# Designing a nanobody against a bacterial HEPN domain

The target is a bacterial HEPN domain-containing protein, and the sequence used may be just one domain of it.

Target sequence: MNFFDTFQDDLKKQRYKKAAFELHQATERFYSCLLLVLTNYKPNTHNLKLLNSLSILQDERLAEVFPQDSKFQRRRFQLLKRAYVDARYSEHYQITEEELTWLAERVRDLQALTEELCLEKIESFER

The site lies on helices and is rich in acidic residues, mixed with arginines and nonpolar side chains. The binder is a 113-residue nanobody with binding loops CDR1, CDR2 and CDR3.

Starting binder: QVQLQESGGGLVQAGGSLRLSCAASGNLSSFALLGWYRQAPGKEREFVAAILRSGGAWYADSVKGRFTISRDNAKNTVYLQMNSLKPEDTAVYYCASGARRYWGQGTQVTVSS

Here is the predicted structure of the unmutated complex.
């Protein structure tokens, strides 16, 4: 069962905080794997803002995955960022199914783009 | 199971325009990143343009300013608007998804001088 199957199951069971934590962990993993492949350095951090910024420095296309032009978009990125701690430990952390669905689409885009960028890097070595 | 089908290719004079379409069916998770590639006879397949589900797009330098990629998520369709066509744009154009795991059969574009 892949990550998105597990996430959808938790969403169906209305385990929103667990689903949010799962999205955070997936996002962190995709960024970390990308940075390792592109730079030979895996950041030791859970800070998605930092991972996002470091990744954009490597390839500007990554800025499109989590757009932050509107207050709506910035708030949803903050909910994802906070999920590492708050989804597990804060009774005040609340996230809706609509917010989770929107974020999951962003994480699917991240997976697709990081896979493509890793393939491009690998192909550059074979030349 | 994912299927991609291109359409809209044809013969056009230099300076003309064509619009390619790629209809996608199957698992929607595979359509987060959709792209167009092209292959001229005797050459390697090359990147043309790509678009994210969110609408973020980017282009090969050779087509920037002339080609526009877009998508209709409700129809699972990606488009490539090709303007100011040159003979050098002559190729088979392919739609791709899933980190280039899935490819369409291609549509021929021929630009005559």
């Amino acid at each position: 069962m892949n990550f998105f199957d597990t996430f959808q199951d938790d969403l169906k069971k209305q385990r929103y905080k667990k689903a949010a934590f799962e999205l955070h962990q997936a996002t962190e993993r995709f960024y970390s794997c990308l940075l390792l492949v592109l730079t030979n350095y895996k950041p030791n951090t859970h800070n998605l803002k930092l991972l996002n910024s470091l990744s954009i420095l490597q390839d500007e296309r990554l800025a499109e995955v989590f757009p932050q032009d509107s207050k709506f978009q910035r708030r949803r990125f903050q909910l994802l960022k906070r999920a590492y701690v708050d989804a597990r430990y804060s009774e005040h952390y609340q996230i809706t199914e609509e917010e989770l669905t929107w974020l999951a689409e962003r994480v699917r885009d991240l997976q697709a783009l990081t896979e493509e960028l890793c393939l491009e890097k690998i192909e550059s070595f074979e030349r | 199971q994912v299927q991609l089908q291109e359409s809209g290719g044809g013969l056009v004079q230099a300076g003309g325009s064509l619009r390619l379409s790629c209809a996608a069916s199957g698992n929607l998770s595979s359509f987060a990143l959709l792209g167009w590639y092209r292959q001229a006879p005797g050459k390697e397949r090359e990147f043309v343009a790509a678009i994210l589900r969110s609408g973020g797009a980017w282009y090969a330098d050779s087509v920037k300013g002339r080609f526009t990629i877009s998508r209709d998520n409700a129809k699972n369709t990606v488009y490539l608007q090709m303007n100011s066509l040159k003979p050098e744009d002559t190729a088979v154009y392919y739609c791709a998804s899933g980190a280039r795991r899935y490819w369409g059969q291609g549509t021929q574009v021929t630009v005559s001088s």

All structures and binding effects here are computed, not measured. Numbering is sequential along each chain and follows no antibody scheme. Every change is to the binder. The starting design, which has no reliable pose on the target, is the first running best.

## 1. S54->D

Q: Is S54->D predicted to improve the fit with the target?

A: No, predicted binding worsens. This CDR2 change adds a negative charge, but neither design docks reliably, so contacts cannot explain the loss. Serine stays.

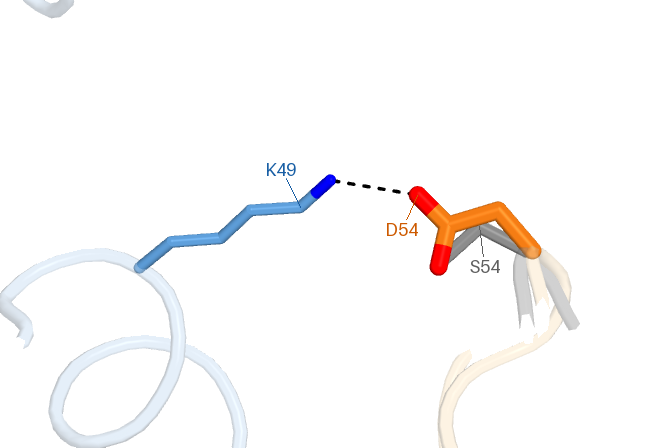
S54->D near target K49, with the old binder laid onto the new pose; close-ups show old side chains gray, new ones orange and target residues blue. The close-ups each come from a single predicted structure, whose polar contacts are dashed; the text counts only contacts that most of the models share.

## 2. R53->Y

Q: How does predicted binding shift, if at all, with R53->Y?

A: It shifts sharply upward, and this variant becomes the running best. A credible pose appears, with Y53 in CDR2 resting against target E105 and its backbone hydrogen-bonding to target D109. Removing a positive charge near target R106 and R108 may matter more than adding the ring.

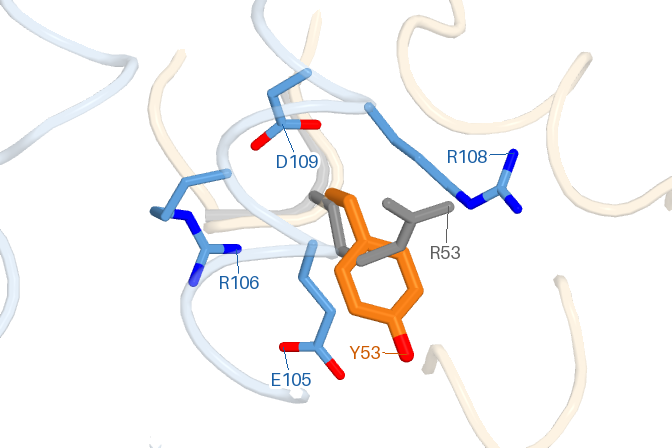
R53->Y with target E105, R106, R108 and D109.

## 3. L52->I

Q: How does L52->I rank against the running best in predicted binding?

A: Far below it, so leucine stays. Both side chains lie against target E64 and D109 from CDR2, and binder W58 gains contact with E64. These contacts do not explain the drop, though isoleucine's branch beside the backbone may fit poorly.

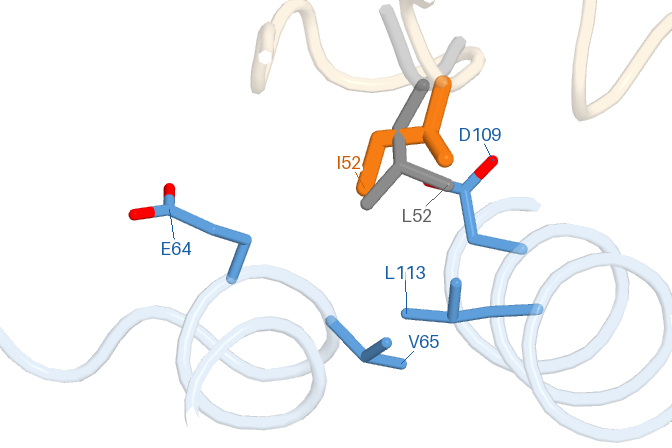
L52->I with target E64, V65, D109 and L113.

## 4. A32->K + L33->Y

Q: In what direction, if any, does A32->K + L33->Y move predicted binding?

A: Steeply downward, and both CDR1 changes are dropped. A32 nestles against target R108, whereas lysine brings a like charge close to it. L33 touches target A112, L113 and E116, while the bulkier tyrosine loses A112. Repulsion and poorer packing could both contribute.

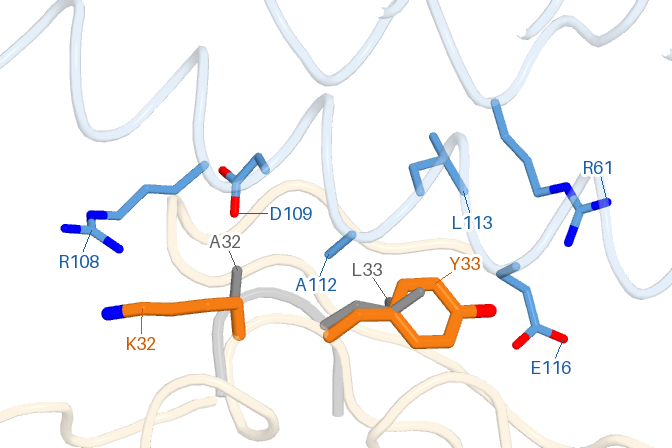
A32->K + L33->Y with target R61, R108, D109, A112, L113 and E116.

## 5. Y53->S + S54->G

Q: Does Y53->S + S54->G improve the modelled interface?

A: Yes, predicted binding improves, and both changes enter the running best. S53 gives up tyrosine's contact with target E105, but keeps the backbone hydrogen bond to target D109 and adds side-chain bonds to target R106 and D109. G54 loses serine's packing on R106 and side-chain bond to D109, retaining the backbone bond. Small residues may help CDR2 settle around D109, though neither change can be credited alone.

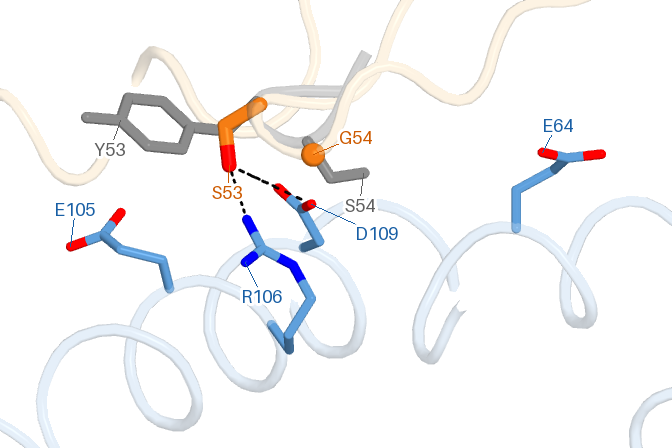
Y53->S + S54->G with target E64, E105, R106 and D109.

## 6. S53->D + R101->L

Q: What shift in binding, if any, is expected with S53->D + R101->L?

A: A large downward one, and neither change is kept. The variant has no dependable pose. Aspartate puts a negative charge where S53 bonds to target D109, and leucine cannot replace the salt bridge from R101 in CDR3 to target E115. Either could be responsible.

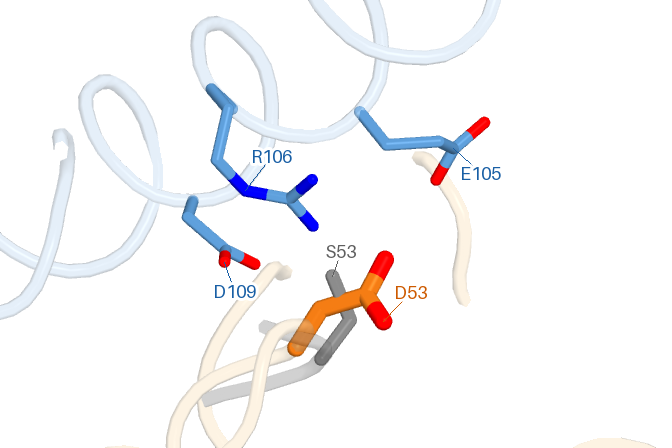
S53->D with target E105, R106 and D109, the variant laid onto the earlier pose.

## 7. A99->G

Q: Where does A99->G stand against the running best in predicted binding?

A: About level, and alanine is retained. A99 in CDR3 rests on target E115, while glycine only grazes target E115, E116 and L119. The methyl group seems to contribute little.

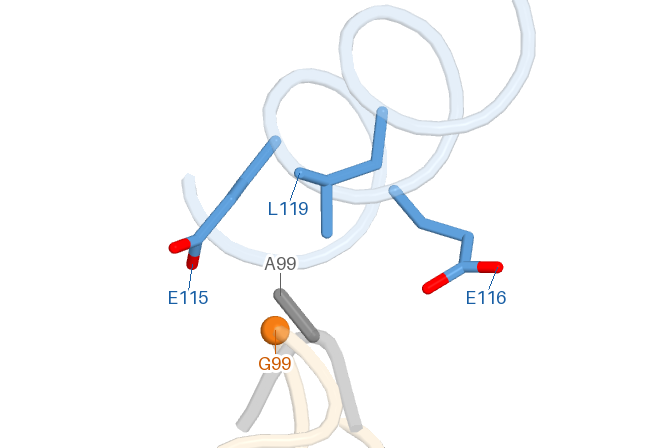
A99->G with target E115, E116 and L119.

## 8. G54->E + G56->R

Q: Which way, if at all, does G54->E + G56->R move computed binding?

A: Far downward, so both glycines stay. G54 bonds through its backbone to target D109 and G56 brushes target E64, but the variant no longer docks convincingly. Long side chains may crowd CDR2, and glutamate may be repelled by D109.

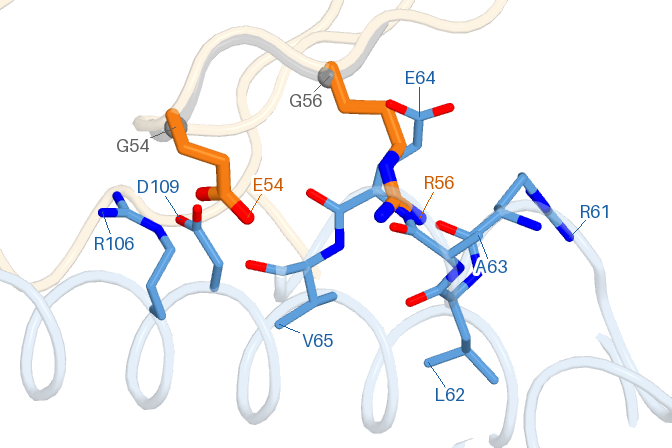
G54->E + G56->R with target R61, L62, A63, E64, V65, R106 and D109, the variant laid onto the earlier pose.

## 9. S29->T + R100->S

Q: Is S29->T + R100->S expected to make the surfaces more complementary?

A: No, predicted binding worsens greatly, and both changes are discarded. Position 29 in CDR1 skims target R108 either way. In CDR3, R100 forms salt bridges with target E116 and E123, whereas serine hardly reaches E116. Binder A99 gains packing on target E116 and L119. The lost charge pairing is the likelier cause, though it is not tested alone.

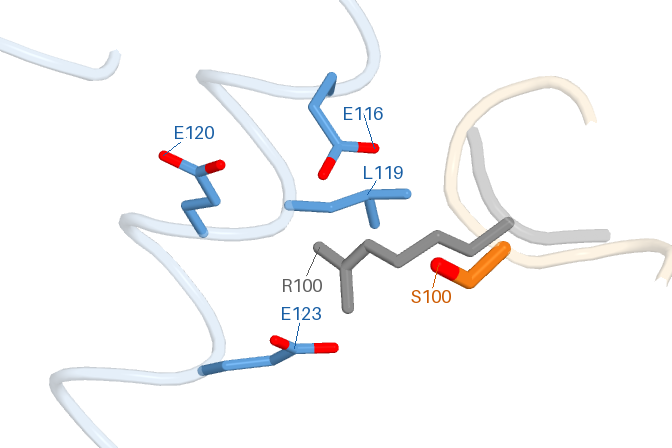
R100->S with target E116, L119, E120 and E123.

## 10. L33->I

Q: Can you say how modelled binding shifts, if at all, with L33->I?

A: It falls a long way, so leucine stays. L33 lies against target A112 and E116, while isoleucine keeps A112 but trades E116 for target L113. The side chains are equally large and nonpolar, so shape probably makes the difference.

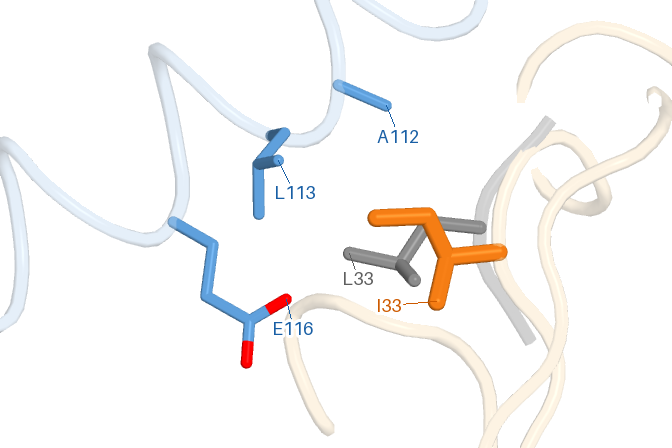
L33->I with target A112, L113 and E116.

## 11. L52->H

Q: How should L52->H be ranked against the running best for predicted binding?

A: Far below, and it is set aside. L52 now sits against target E64, D109 and L113, but with histidine no reliable pose emerges. A flat, polar ring may be a poor substitute for leucine's nonpolar branches.

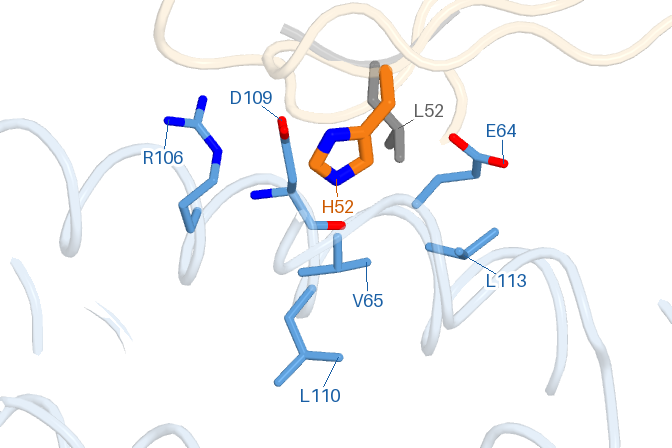
L52->H with target E64, V65, R106, D109, L110 and L113, the variant laid onto the earlier pose.

## 12. A99->K

Q: In what direction, if any, is A99->K expected to move binding?

A: Downward, so alanine stays. Lysine keeps the packing on target E115, adds a salt bridge to it, and makes a backbone hydrogen bond to target E116. The contacts look favorable and leave the loss unexplained.

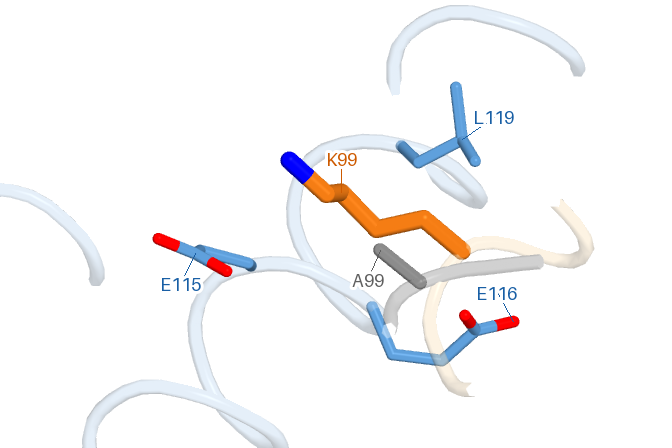
A99->K with target E115, E116 and L119.

## 13. L52->F

Q: Does L52->F improve the computed fit?

A: No, predicted binding is much worse, and leucine stays. Its packing on target E64, D109 and L113 gives way to an uncertain pose. As isoleucine and histidine also do badly, the position seems to need leucine's shape, beyond just being nonpolar.

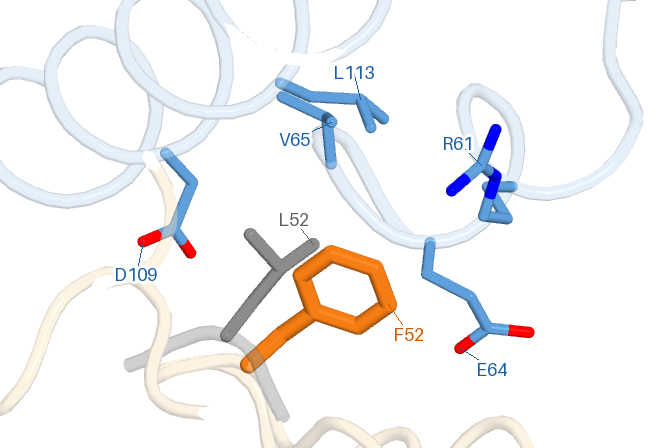
L52->F with target R61, E64, V65, D109 and L113.

## 14. L33->I + G54->P

Q: How does predicted binding respond to L33->I + G54->P?

A: It drops sharply, and neither change is kept. With no trustworthy pose, the L33 contacts with target A112 and E116 and the G54 bond to target D109 cannot be placed. Proline stiffens the backbone and lacks an amide hydrogen to donate, but L33->I is already very costly alone, so proline's share is unknown.

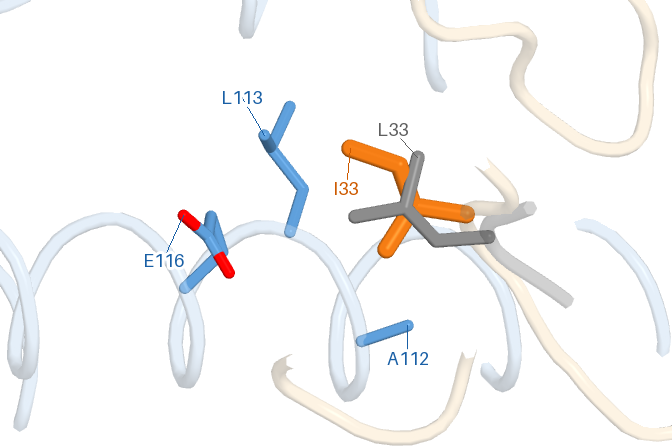
L33->I with target A112, L113 and E116, the variant laid onto the earlier pose.

## 15. A99->P + R101->D

Q: Where does A99->P + R101->D rank against the running best in modelled binding?

A: Below it, so both changes are dropped. Proline rests on target E115 as alanine does, and binder S29 gains packing on target R108. Aspartate loses the R101 salt bridge to E115 and finds no stable partner. Reversing the charge beside an acidic patch plausibly hurts, although proline may contribute.

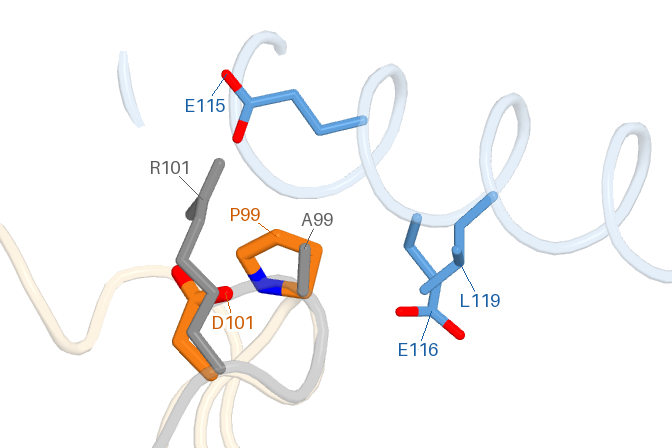
A99->P + R101->D with target E115, E116 and L119.

## 16. A32->K

Q: Which way, if any, does A32->K alone move predicted binding?

A: Far downward, and alanine stays. A32 tucks against target R108, while the lysine variant finds no convincing pose. This change is enough for a large loss by itself, probably through bulk and positive charge next to the arginine.

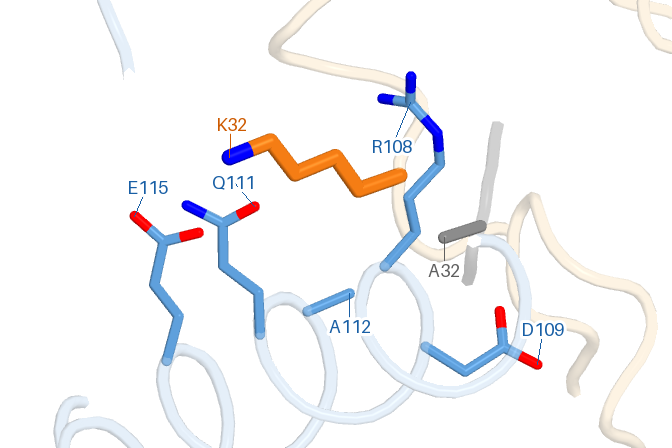
A32->K with target R108, D109, Q111, A112 and E115.

## 17. F31->I

Q: Is F31->I predicted to improve complementarity with the target?

A: Yes, predicted binding improves, giving a new running best. Neither side chain makes lasting contact with the target. Its CDR1 neighbors gain instead: L28 packs against target R108, and S29 hydrogen-bonds to target Q111. The effect is probably indirect, through the loop's shape.

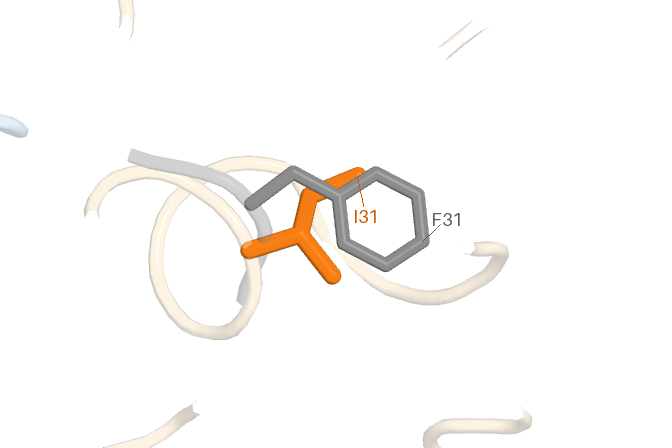
F31->I, with no target residue close enough to draw.

## 18. L28->I + G54->D

Q: What shift, if any, does L28->I + G54->D bring in computed binding?

A: A large downward one, and neither change is kept. L28 leans on target R108 and G54 bonds to target D109, but the variant cannot be placed with confidence. Isoleucine may disturb CDR1, or aspartate may be repelled by D109.

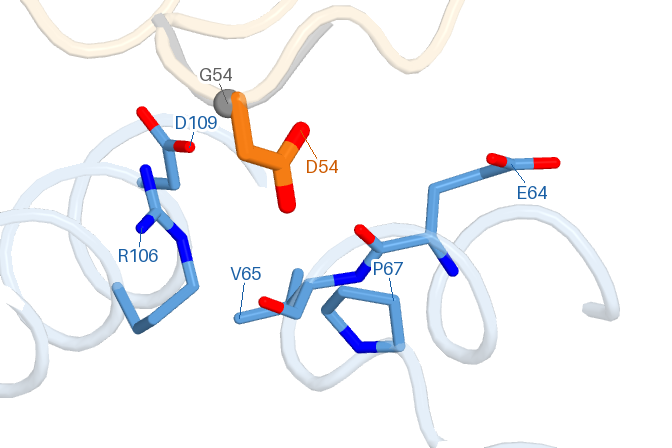
G54->D with target E64, V65, P67, R106 and D109, the variant laid onto the earlier pose.

## The overall best

Variant 17 is the overall best, differing from the start by F31->I + R53->S + S54->G. Its modelled interface is confident and its predicted binding far better than the start's, though whether it really binds is unknown.

Final binder: QVQLQESGGGLVQAGGSLRLSCAASGNLSSIALLGWYRQAPGKEREFVAAILSGGGAWYADSVKGRFTISRDNAKNTVYLQMNSLKPEDTAVYYCASGARRYWGQGTQVTVSS

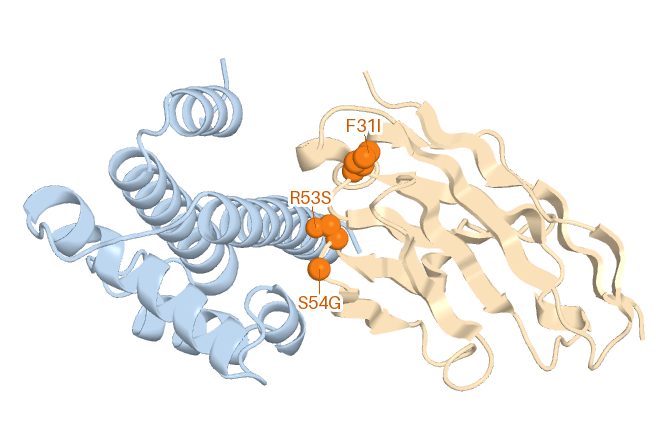
The final complex, with the target pale blue, the binder pale orange and side chains that differ from the start as orange spheres.

## What this target wants

The predictions favor leucine at binder positions 33 and 52. L33 covers target A112 and E116, and L52 covers target E64, D109 and L113. Even isoleucine does badly at either, as do rings at 52. Binder W58 adds packing on target R61 and L113 but is never varied.

Around target D109, they favor small, uncharged CDR2 residues, with S53 and G54 supplying hydrogen bonds. Arginine at 53 is disfavored. Variants with an acid at 53 or 54 all fare worse, though most carry another change.

Beside target R108, they favor a small A32 and reject lysine there. Binder L28 packs on R108 and S29 bonds to target R108 and Q111, apparently helped by isoleucine at 31.

In CDR3, they favor keeping R100, paired with target E116 and E123, and R101, paired with target E115, although neither is changed alone. Position 99 does best with alanine or glycine; lysine there lowers predicted binding despite adding a salt bridge.